The surface this binder covered was an exposed strand flanked by helices and hydrophobic patches, on a nitroreductase domain-containing protein from Mycosphaerellales.

The target sequence, possibly a single domain of that protein, was: MLGKMIGGFAGAYGTVLWLEDTEALDGLAAKNPLFGSLVPQWGDHSSGMHQFLAWTALELEGLGCNLQHFNFMDEFETAVKKEWDLPDTWRLKSQLVFGAPVDGKLVRRKERTYAPLEERVKVFGA

The starting design, a 64-residue minibinder, was: SVLIIVVIFRDEDGKLRVLIFDDLSDSKKSVRVRGRFIRRDGSRKTHFVTVSRENGRLRVEIEN

This is the structural model for those sequences.
């Protein structure tokens, strides 16, 4: 099971692993006594924004992408860090798989449906 | 740096390559790989992909 999951994302054209250096995070938090408890949340915000930018850039170039969070399984994170000799103090946050789809097909966005405009929009100062 | 980015990809010979961005200082580390991609429209295209980091940002360039 785990070997198939690792082989699966390595079987695509490429994968971007998004990690966080917990030692750097702790150091930054210690330097900001007023906001130190918020630093992990801000780290996650920053990582998410970078993940979105990378995903968007790849999609704009015509590459299929799929964002995965297999790191919810501790054994997956451990195996990834062992496979690529990454420090144990780094935490795996997500995996952005790009290039050829795993099954040979792109996952197409289904057509969106929307709530009525009045329920979705507030107008200020109009 | 807090944010770490590891890029794993196959070159045109199918060999795995790994690029690690673990330092916020400016780095011009880059790797160029020829690969076949299935585009969002289902078409297949061979082109070069250059993956690099500039000022802590992941940069991807695709050329025909």
């Amino acid at each position: 099971m785990l070997g198939k999951m690792i082989g699966g994302f390595a079987g695509a054209y490429g994968t971007v692993l998004w990690l966080e250096d917990t030692e750097a995070l702790d150091g930054l938090a210690a330097k900001n006594p007023l906001f130190g408890s918020l630093v992990p949340q801000w780290g996650d915000h920053s990582s998410g924004m970078h993940q979105f930018l990378a995903w968007t850039a790849l999609e704009l170039e015509g590459l299929g992408c799929n964002l995965q969070h297999f790191n919810f399984m501790d054994e997956f994170e451990t195996a990834v860090k062992k496979e690529w000799d990454l420090p144990d103090t780094w935490r795996l946050k997500s995996q952005l798989v790009f290039g050829a789809p795993v099954d040979g097909k792109l996952v197409r966005r289904k057509e969106r449906t929307y709530a009525p405009l009045e329920e979705r929009v507030k107008v200020f100062g109009a | 740096s807090v944010l770490i980015i590891v890029v794993i990809f196959r070159d045109e010979d199918g060999k795995l390559r790994v690029l690690i961005f673990d330092d916020l200082s400016d780095s011009k580390k880059s790797v160029r790989v020829r690969g076949r991609f299935i585009r969002r429209d289902g078409s297949r295209k061979t082109h070069f992909v250059t993956v690099s980091r500039e000022n802590g940002r992941l940069r991807v360039e695709i050329e025909n």

Every structure and binding outcome here came from a prediction model, and none was measured. The binder's first strand and the loop before it ran alongside the target strand, making backbone hydrogen bonds from target Y13 to D21. This design was the first lead, and each round was compared with the current lead, the best design up to that point.

## Round 1: R10L

Binder R10, in the first strand, hydrogen-bonded to the backbones of target A10 and Y13. With leucine there, computed binding held steady. L10 only grazed Y13, but the backbone of binder G35 gained a hydrogen bond to that residue, perhaps compensating. Arginine stayed.

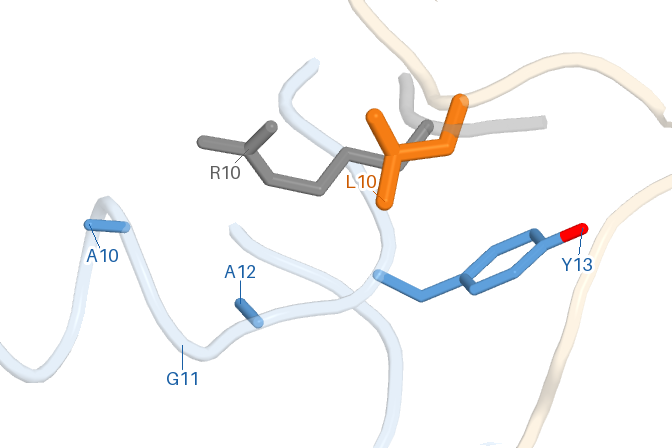
R10L near target A10 and Y13, with the old side chain gray, the new one orange and target residues blue. Each close-up shows one of several predicted models, with close polar atoms joined by dashes; the text counts only contacts that most of the models share.

## Round 2: V7R

In the same strand, arginine replaced binder V7, which rested against target V16. Computed binding went down sharply, and the model found no reliable placement. A long, charged side chain probably could not fit against this hydrophobic spot.

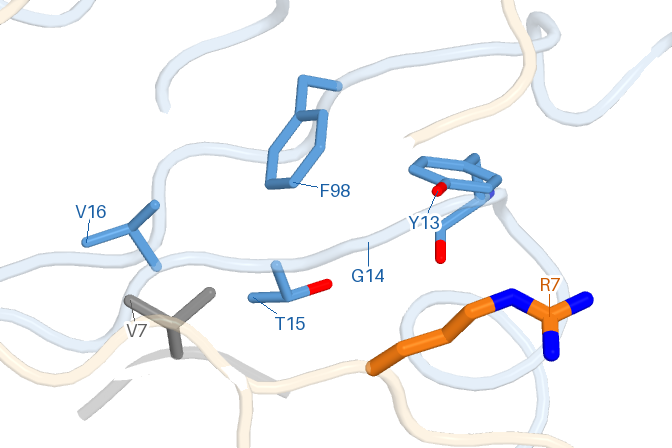
V7R overlaid on the earlier pose, near target V16 and F98.

## Round 3: I4L

Binder I4, in the opening loop, made a backbone hydrogen bond with target L19 and touched L19, D21 and W90. Leucine was predicted to impair binding. The pose became uncertain. Since these residues are isomers, shape seemed to matter: isoleucine branches nearer the backbone and restricts it more.

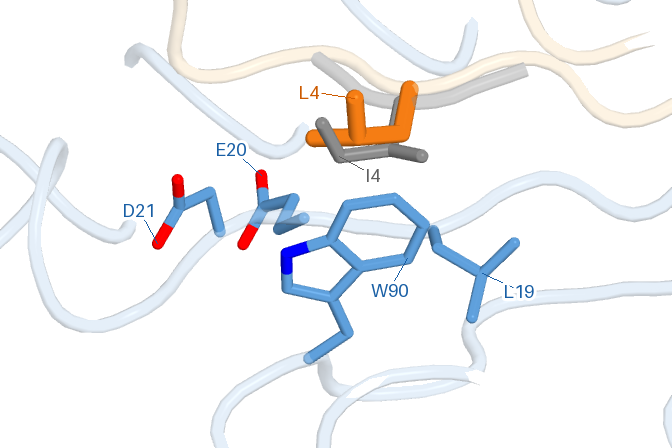
I4L beside target L19, D21 and W90.

## Round 4: V6L

Binder V6 paired its backbone with target L17 and nestled among L17, L19 and L86. The leucine variant was less likely to bind, by the model. No trustworthy pose emerged, though the extra carbon may have crowded a snug site.

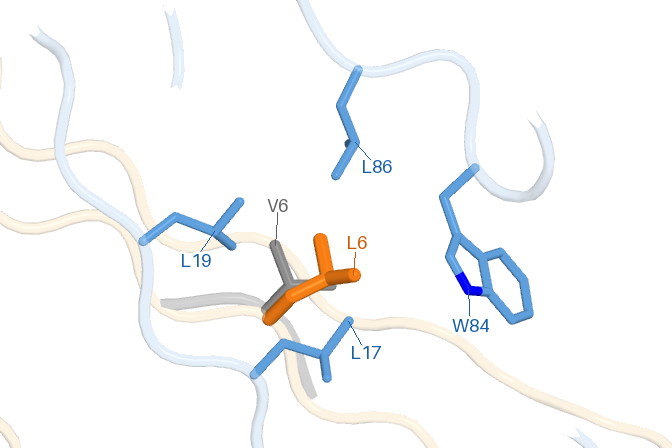
V6L among target L17, L19 and L86.

## Round 5: I8N

Further along the strand, binder I8 bonded to the backbone of target T15 and leaned on L17 and W84. Asparagine sent computed binding far down. The binder had no settled position, plausibly because a polar amide is a poor cover for leucine and tryptophan.

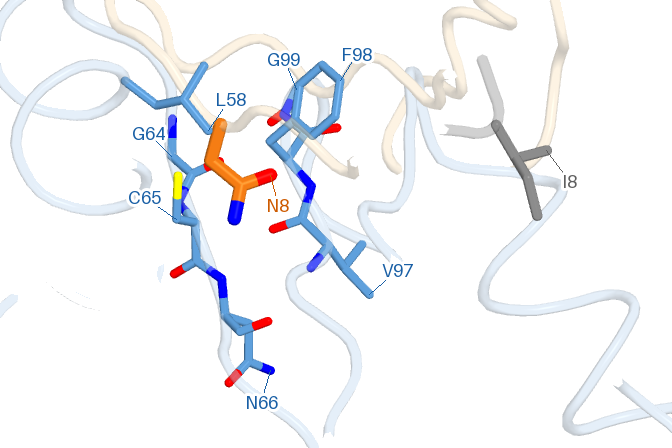
I8N overlaid on the earlier pose, with target L58, C65 and F98 among the residues drawn.

## Round 6: I4F, R34K and R39N

These mutations replaced binder I4, beside target L19 and W90; R34, which had no steady partner; and R39, which bonded to the backbone of target E61. Together they were predicted to impair binding. The pose was unresolved. Phenylalanine may have suited the loop poorly, as leucine seemed to, but no single mutation could be blamed.

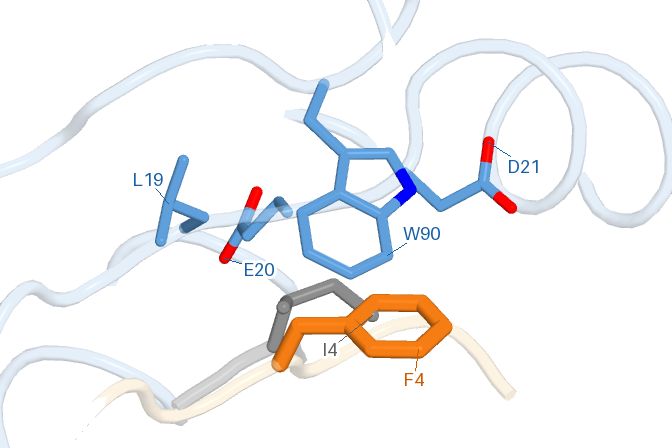
I4F beside target L19, D21 and W90.

## Round 7: I4P

Proline was next to replace binder I4 against target L19, D21 and W90. Computed binding went up, and this became the current lead. P4 kept those contacts and the backbone bond, and added target E20. Binder L3 also reached target S46, binder I20 met target L86, and binder R40 bonded to the backbone of target E59. The proline ring probably held the loop in a shape suited to pairing.

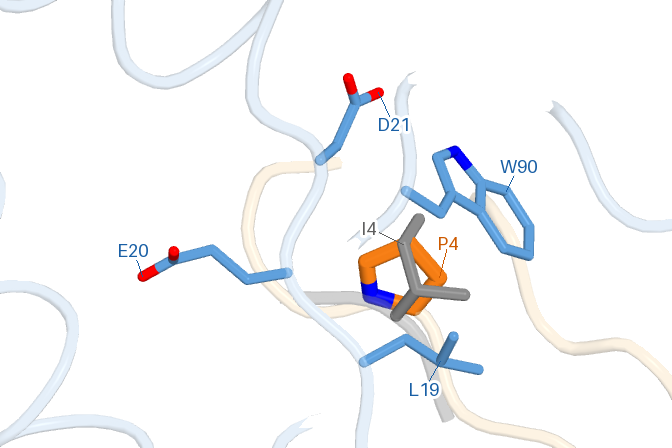
I4P beside target L19, E20, D21 and W90.

## Round 8: L3I

Next door, binder L3 lay on a target helix at S46, S47 and H50. Isoleucine made the design less likely to bind, by the model. Yet I3 kept those partners and added target W18, so the contacts did not explain the decline.

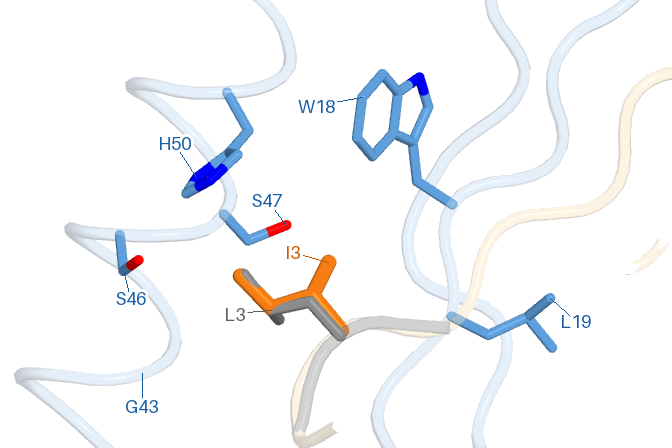
L3I near target W18, S46, S47 and H50.

## Round 9: F9I

Binder F9, in the first strand, only brushed target Y13 and G14. Isoleucine was predicted to improve binding and joined I4P in the current lead. I9 settled against Y13 and binder L58 reached target A54, although binder L3 left target H50 and binder R40 lost its bond to the target E59 backbone. A compact, strand-favoring side chain may simply have fitted better.

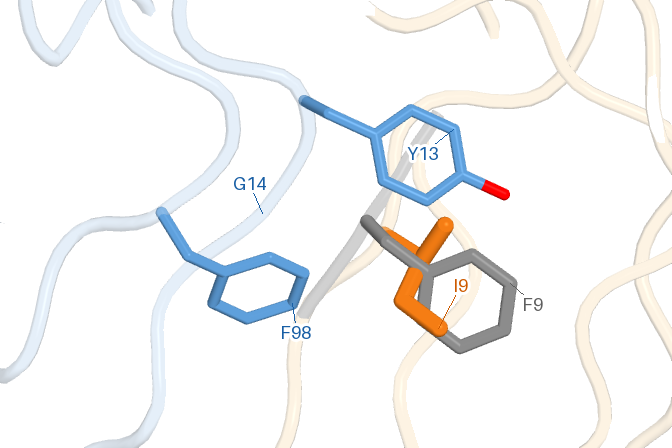
F9I near target Y13, G14 and F98.

## Round 10: V2T

Binder V2 bonded to the backbone of target D21 and touched helix residues A24 and L25. Threonine left computed binding about level and was not kept. Similar in shape to valine, it preserved those contacts, while binder L58 slipped off target V16.

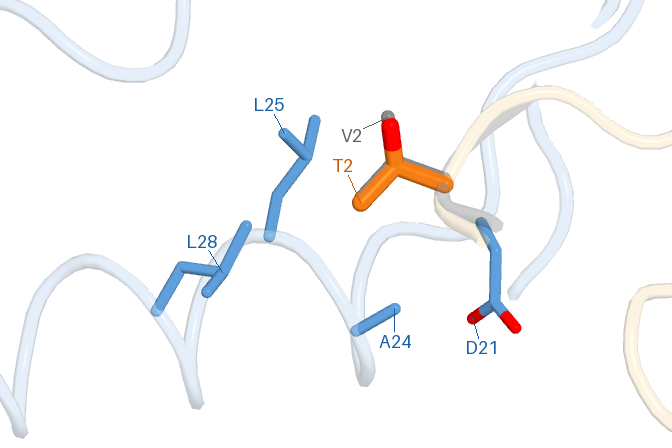
V2T near target D21, A24 and L25.

## Round 11: V7N, V49W and I62H

Before these mutations, binder V7 touched target V16, binder V49 touched target Y13, and binder I62 touched target E61 and L63. The combination was far less likely to bind, by the model, and could not be placed reliably. Polarity at position 7 was a suspect, echoing V7R, but either other mutation could have contributed.

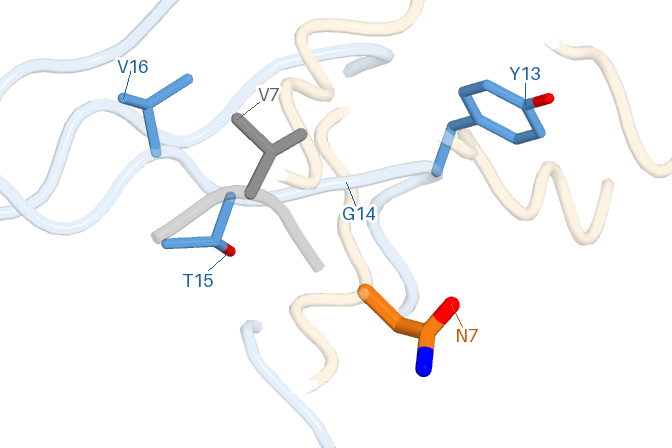
V7N overlaid on the earlier pose, near target Y13 and V16.

## Round 12: R57N

In the fifth strand, binder R57 skimmed target H50 and L53. Asparagine made little difference to predicted binding, so the current lead stood. N57 hydrogen-bonded to H50 and binder I9 reached target F98, but binder R39 lost its bond to target E61, possibly an even trade.

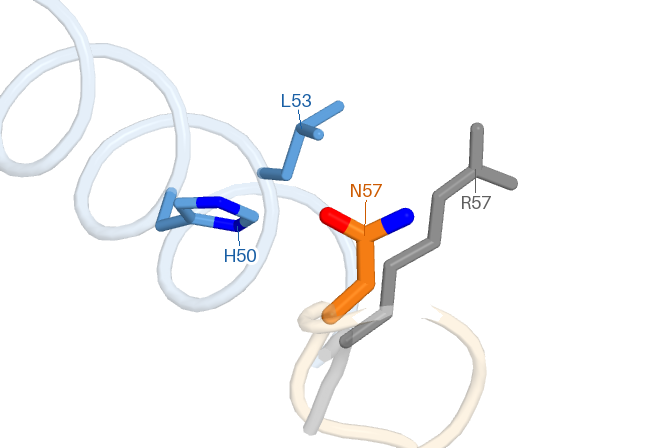
R57N near target H50 and L53.

## Round 13: V2P

Proline replaced binder V2 beside target D21, A24 and L25. Computed binding hardly moved, and valine remained. P2 kept the D21 backbone bond and the L25 contact but left A24, while binder G56 lost a hydrogen bond to target H50. Neither loss appeared critical.

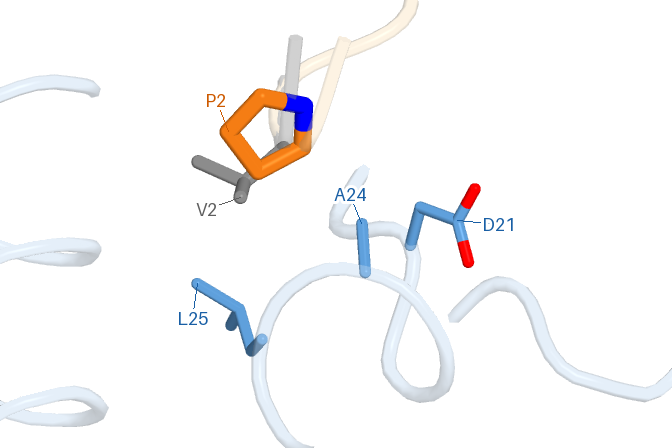
V2P near target D21, A24 and L25.

## Round 14: I5T, V7T and L16H

Binder I5, V7 and L16 covered target W18, V16 and W84, respectively. Substituting two threonines and a histidine was predicted to impair binding severely. No dependable pose remained. Threonine roughly preserves the branched shape, so added polarity was the likelier cause, though the mutations were not separated.

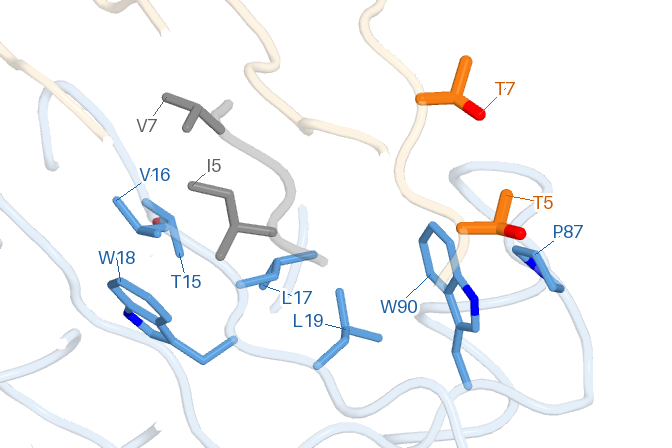
I5T and V7T overlaid on the earlier pose, near target V16 and W18.

## Round 15: V2R

This time arginine replaced binder V2 next to target A24 and L25. The design was about as likely to bind, by the model, and was set aside. R2 kept A24 and the backbone bond to target D21, but lost L25, and a few contacts shifted elsewhere. The backbone seemed to matter more here than the side chain.

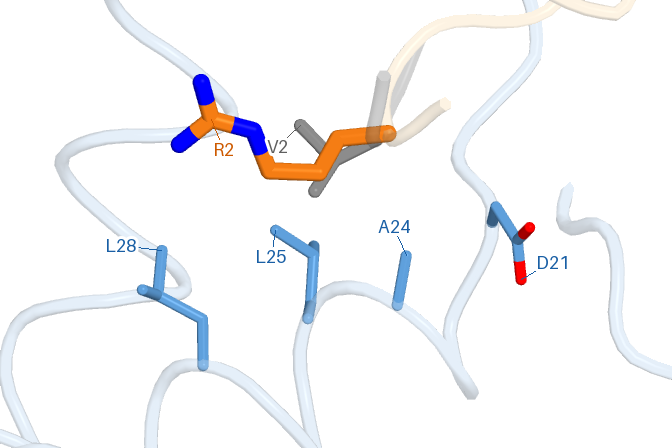
V2R near target D21, A24 and L25.

## Round 16: D22N

Binder D22 sat in a loop against target W90. With asparagine, computed binding was essentially unchanged, and the current lead stayed. N22 still touched W90, suggesting that the charge was dispensable.

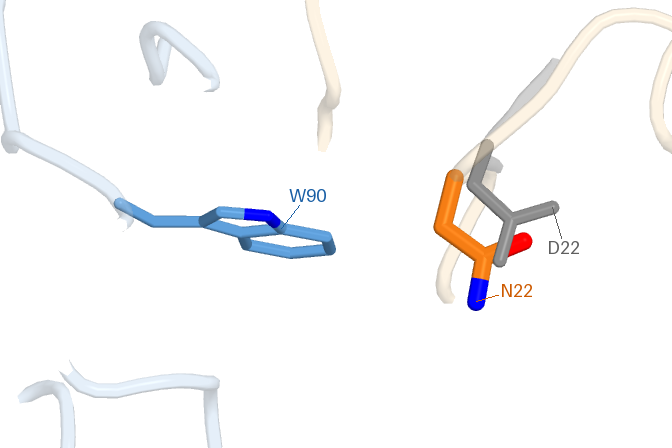
D22N beside target W90.

## Round 17: V2T, L3I and V60W

Binder V2 touched target A24 and L25, binder L3 touched target S46 and S47, and binder V60, in the fifth strand, touched target L58. With threonine, isoleucine and tryptophan in their places, computed binding went up greatly, and all three entered the current lead.

T2 kept its contacts, I3 added target W18, and W60 spanned target V16, L58 and F98. Binder I9 moved from target Y13 to F98, and binder R36 and F37 engaged target A12. Alone, V2T had been neutral and L3I unfavorable on an earlier lead, so the likeliest explanation was tryptophan filling a hydrophobic hollow, although V60W was never tried by itself.

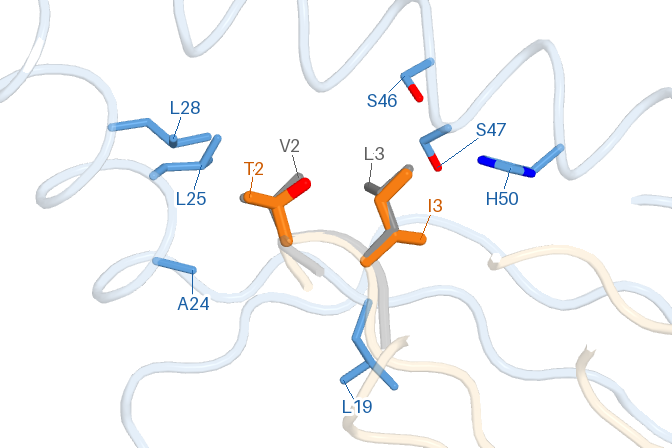
V2T and L3I near target A24, L25, S46 and S47.

## Round 18: W60F

Phenylalanine replaced binder W60, which bridged target V16, L58 and F98. The model rated this design much less likely to bind. F60 touched target A54 and L58 but missed V16 and F98, and binder I9 lost F98 too. Aromatic character alone was apparently insufficient without the reach of tryptophan's double ring.

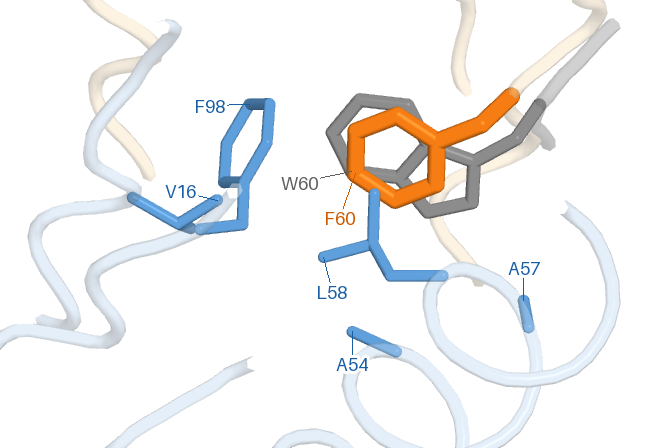
W60F among target V16, A54, L58 and F98.

## Round 19: V6I, G56S and L58G

Binder V6 lay against target L17 and L86, binder G56 grazed target H50, and binder L58 covered target V16 and W18. With isoleucine, serine and glycine substituted, computed binding fell steeply. The pose was uncertain. Crowding at position 6, a less flexible loop or the missing leucine side chain could each have contributed.

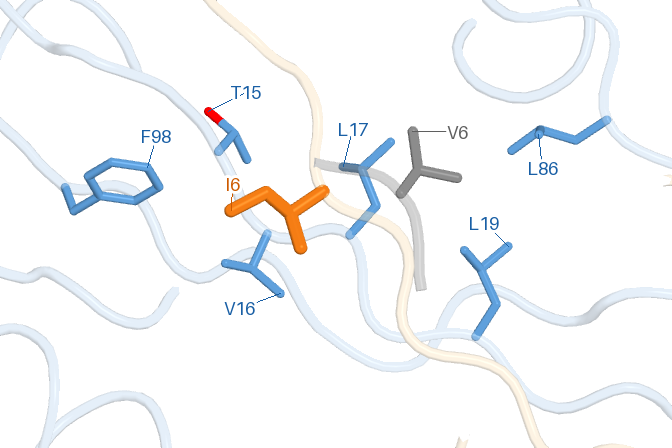
V6I near target L17, L19 and L86.

## What the predictions favored

The best design came from round 17. It carried V2T, L3I, I4P, F9I and V60W, had a confidently modelled interface, and was predicted to be far more likely to bind than the start.

Its sequence was: STIPIVVIIRDEDGKLRVLIFDDLSDSKKSVRVRGRFIRRDGSRKTHFVTVSRENGRLRWEIEN

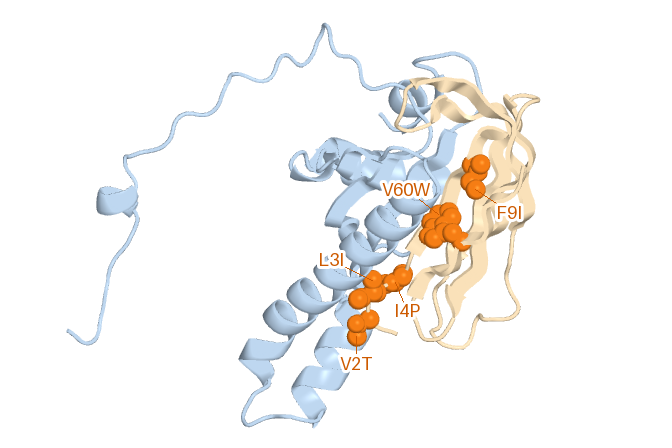
The final complex, with the target pale blue, the binder pale orange and side chains that differ from the start as orange spheres.

The predictions favored a binder that paired its backbone with the target's exposed strand and covered the surroundings with well-fitted hydrophobic side chains. On the binder, that meant proline at position 4, valine or isoleucine as placed across positions 5 to 9, and tryptophan at 60, reaching target V16, L58 and F98. Binder L16 and L58 added hydrophobic cover, while binder residues 36 to 40 supplied backbone bonds and a salt bridge to target E59, though none of these was tested alone.

Binder positions 2, 10, 22 and 57 tolerated the substitutions tried. The predictions argued against charged or polar residues at 7 and 8, leucine at 4 or 6, isoleucine at 3 as a lone change, and shrinking the tryptophan at 60 to phenylalanine.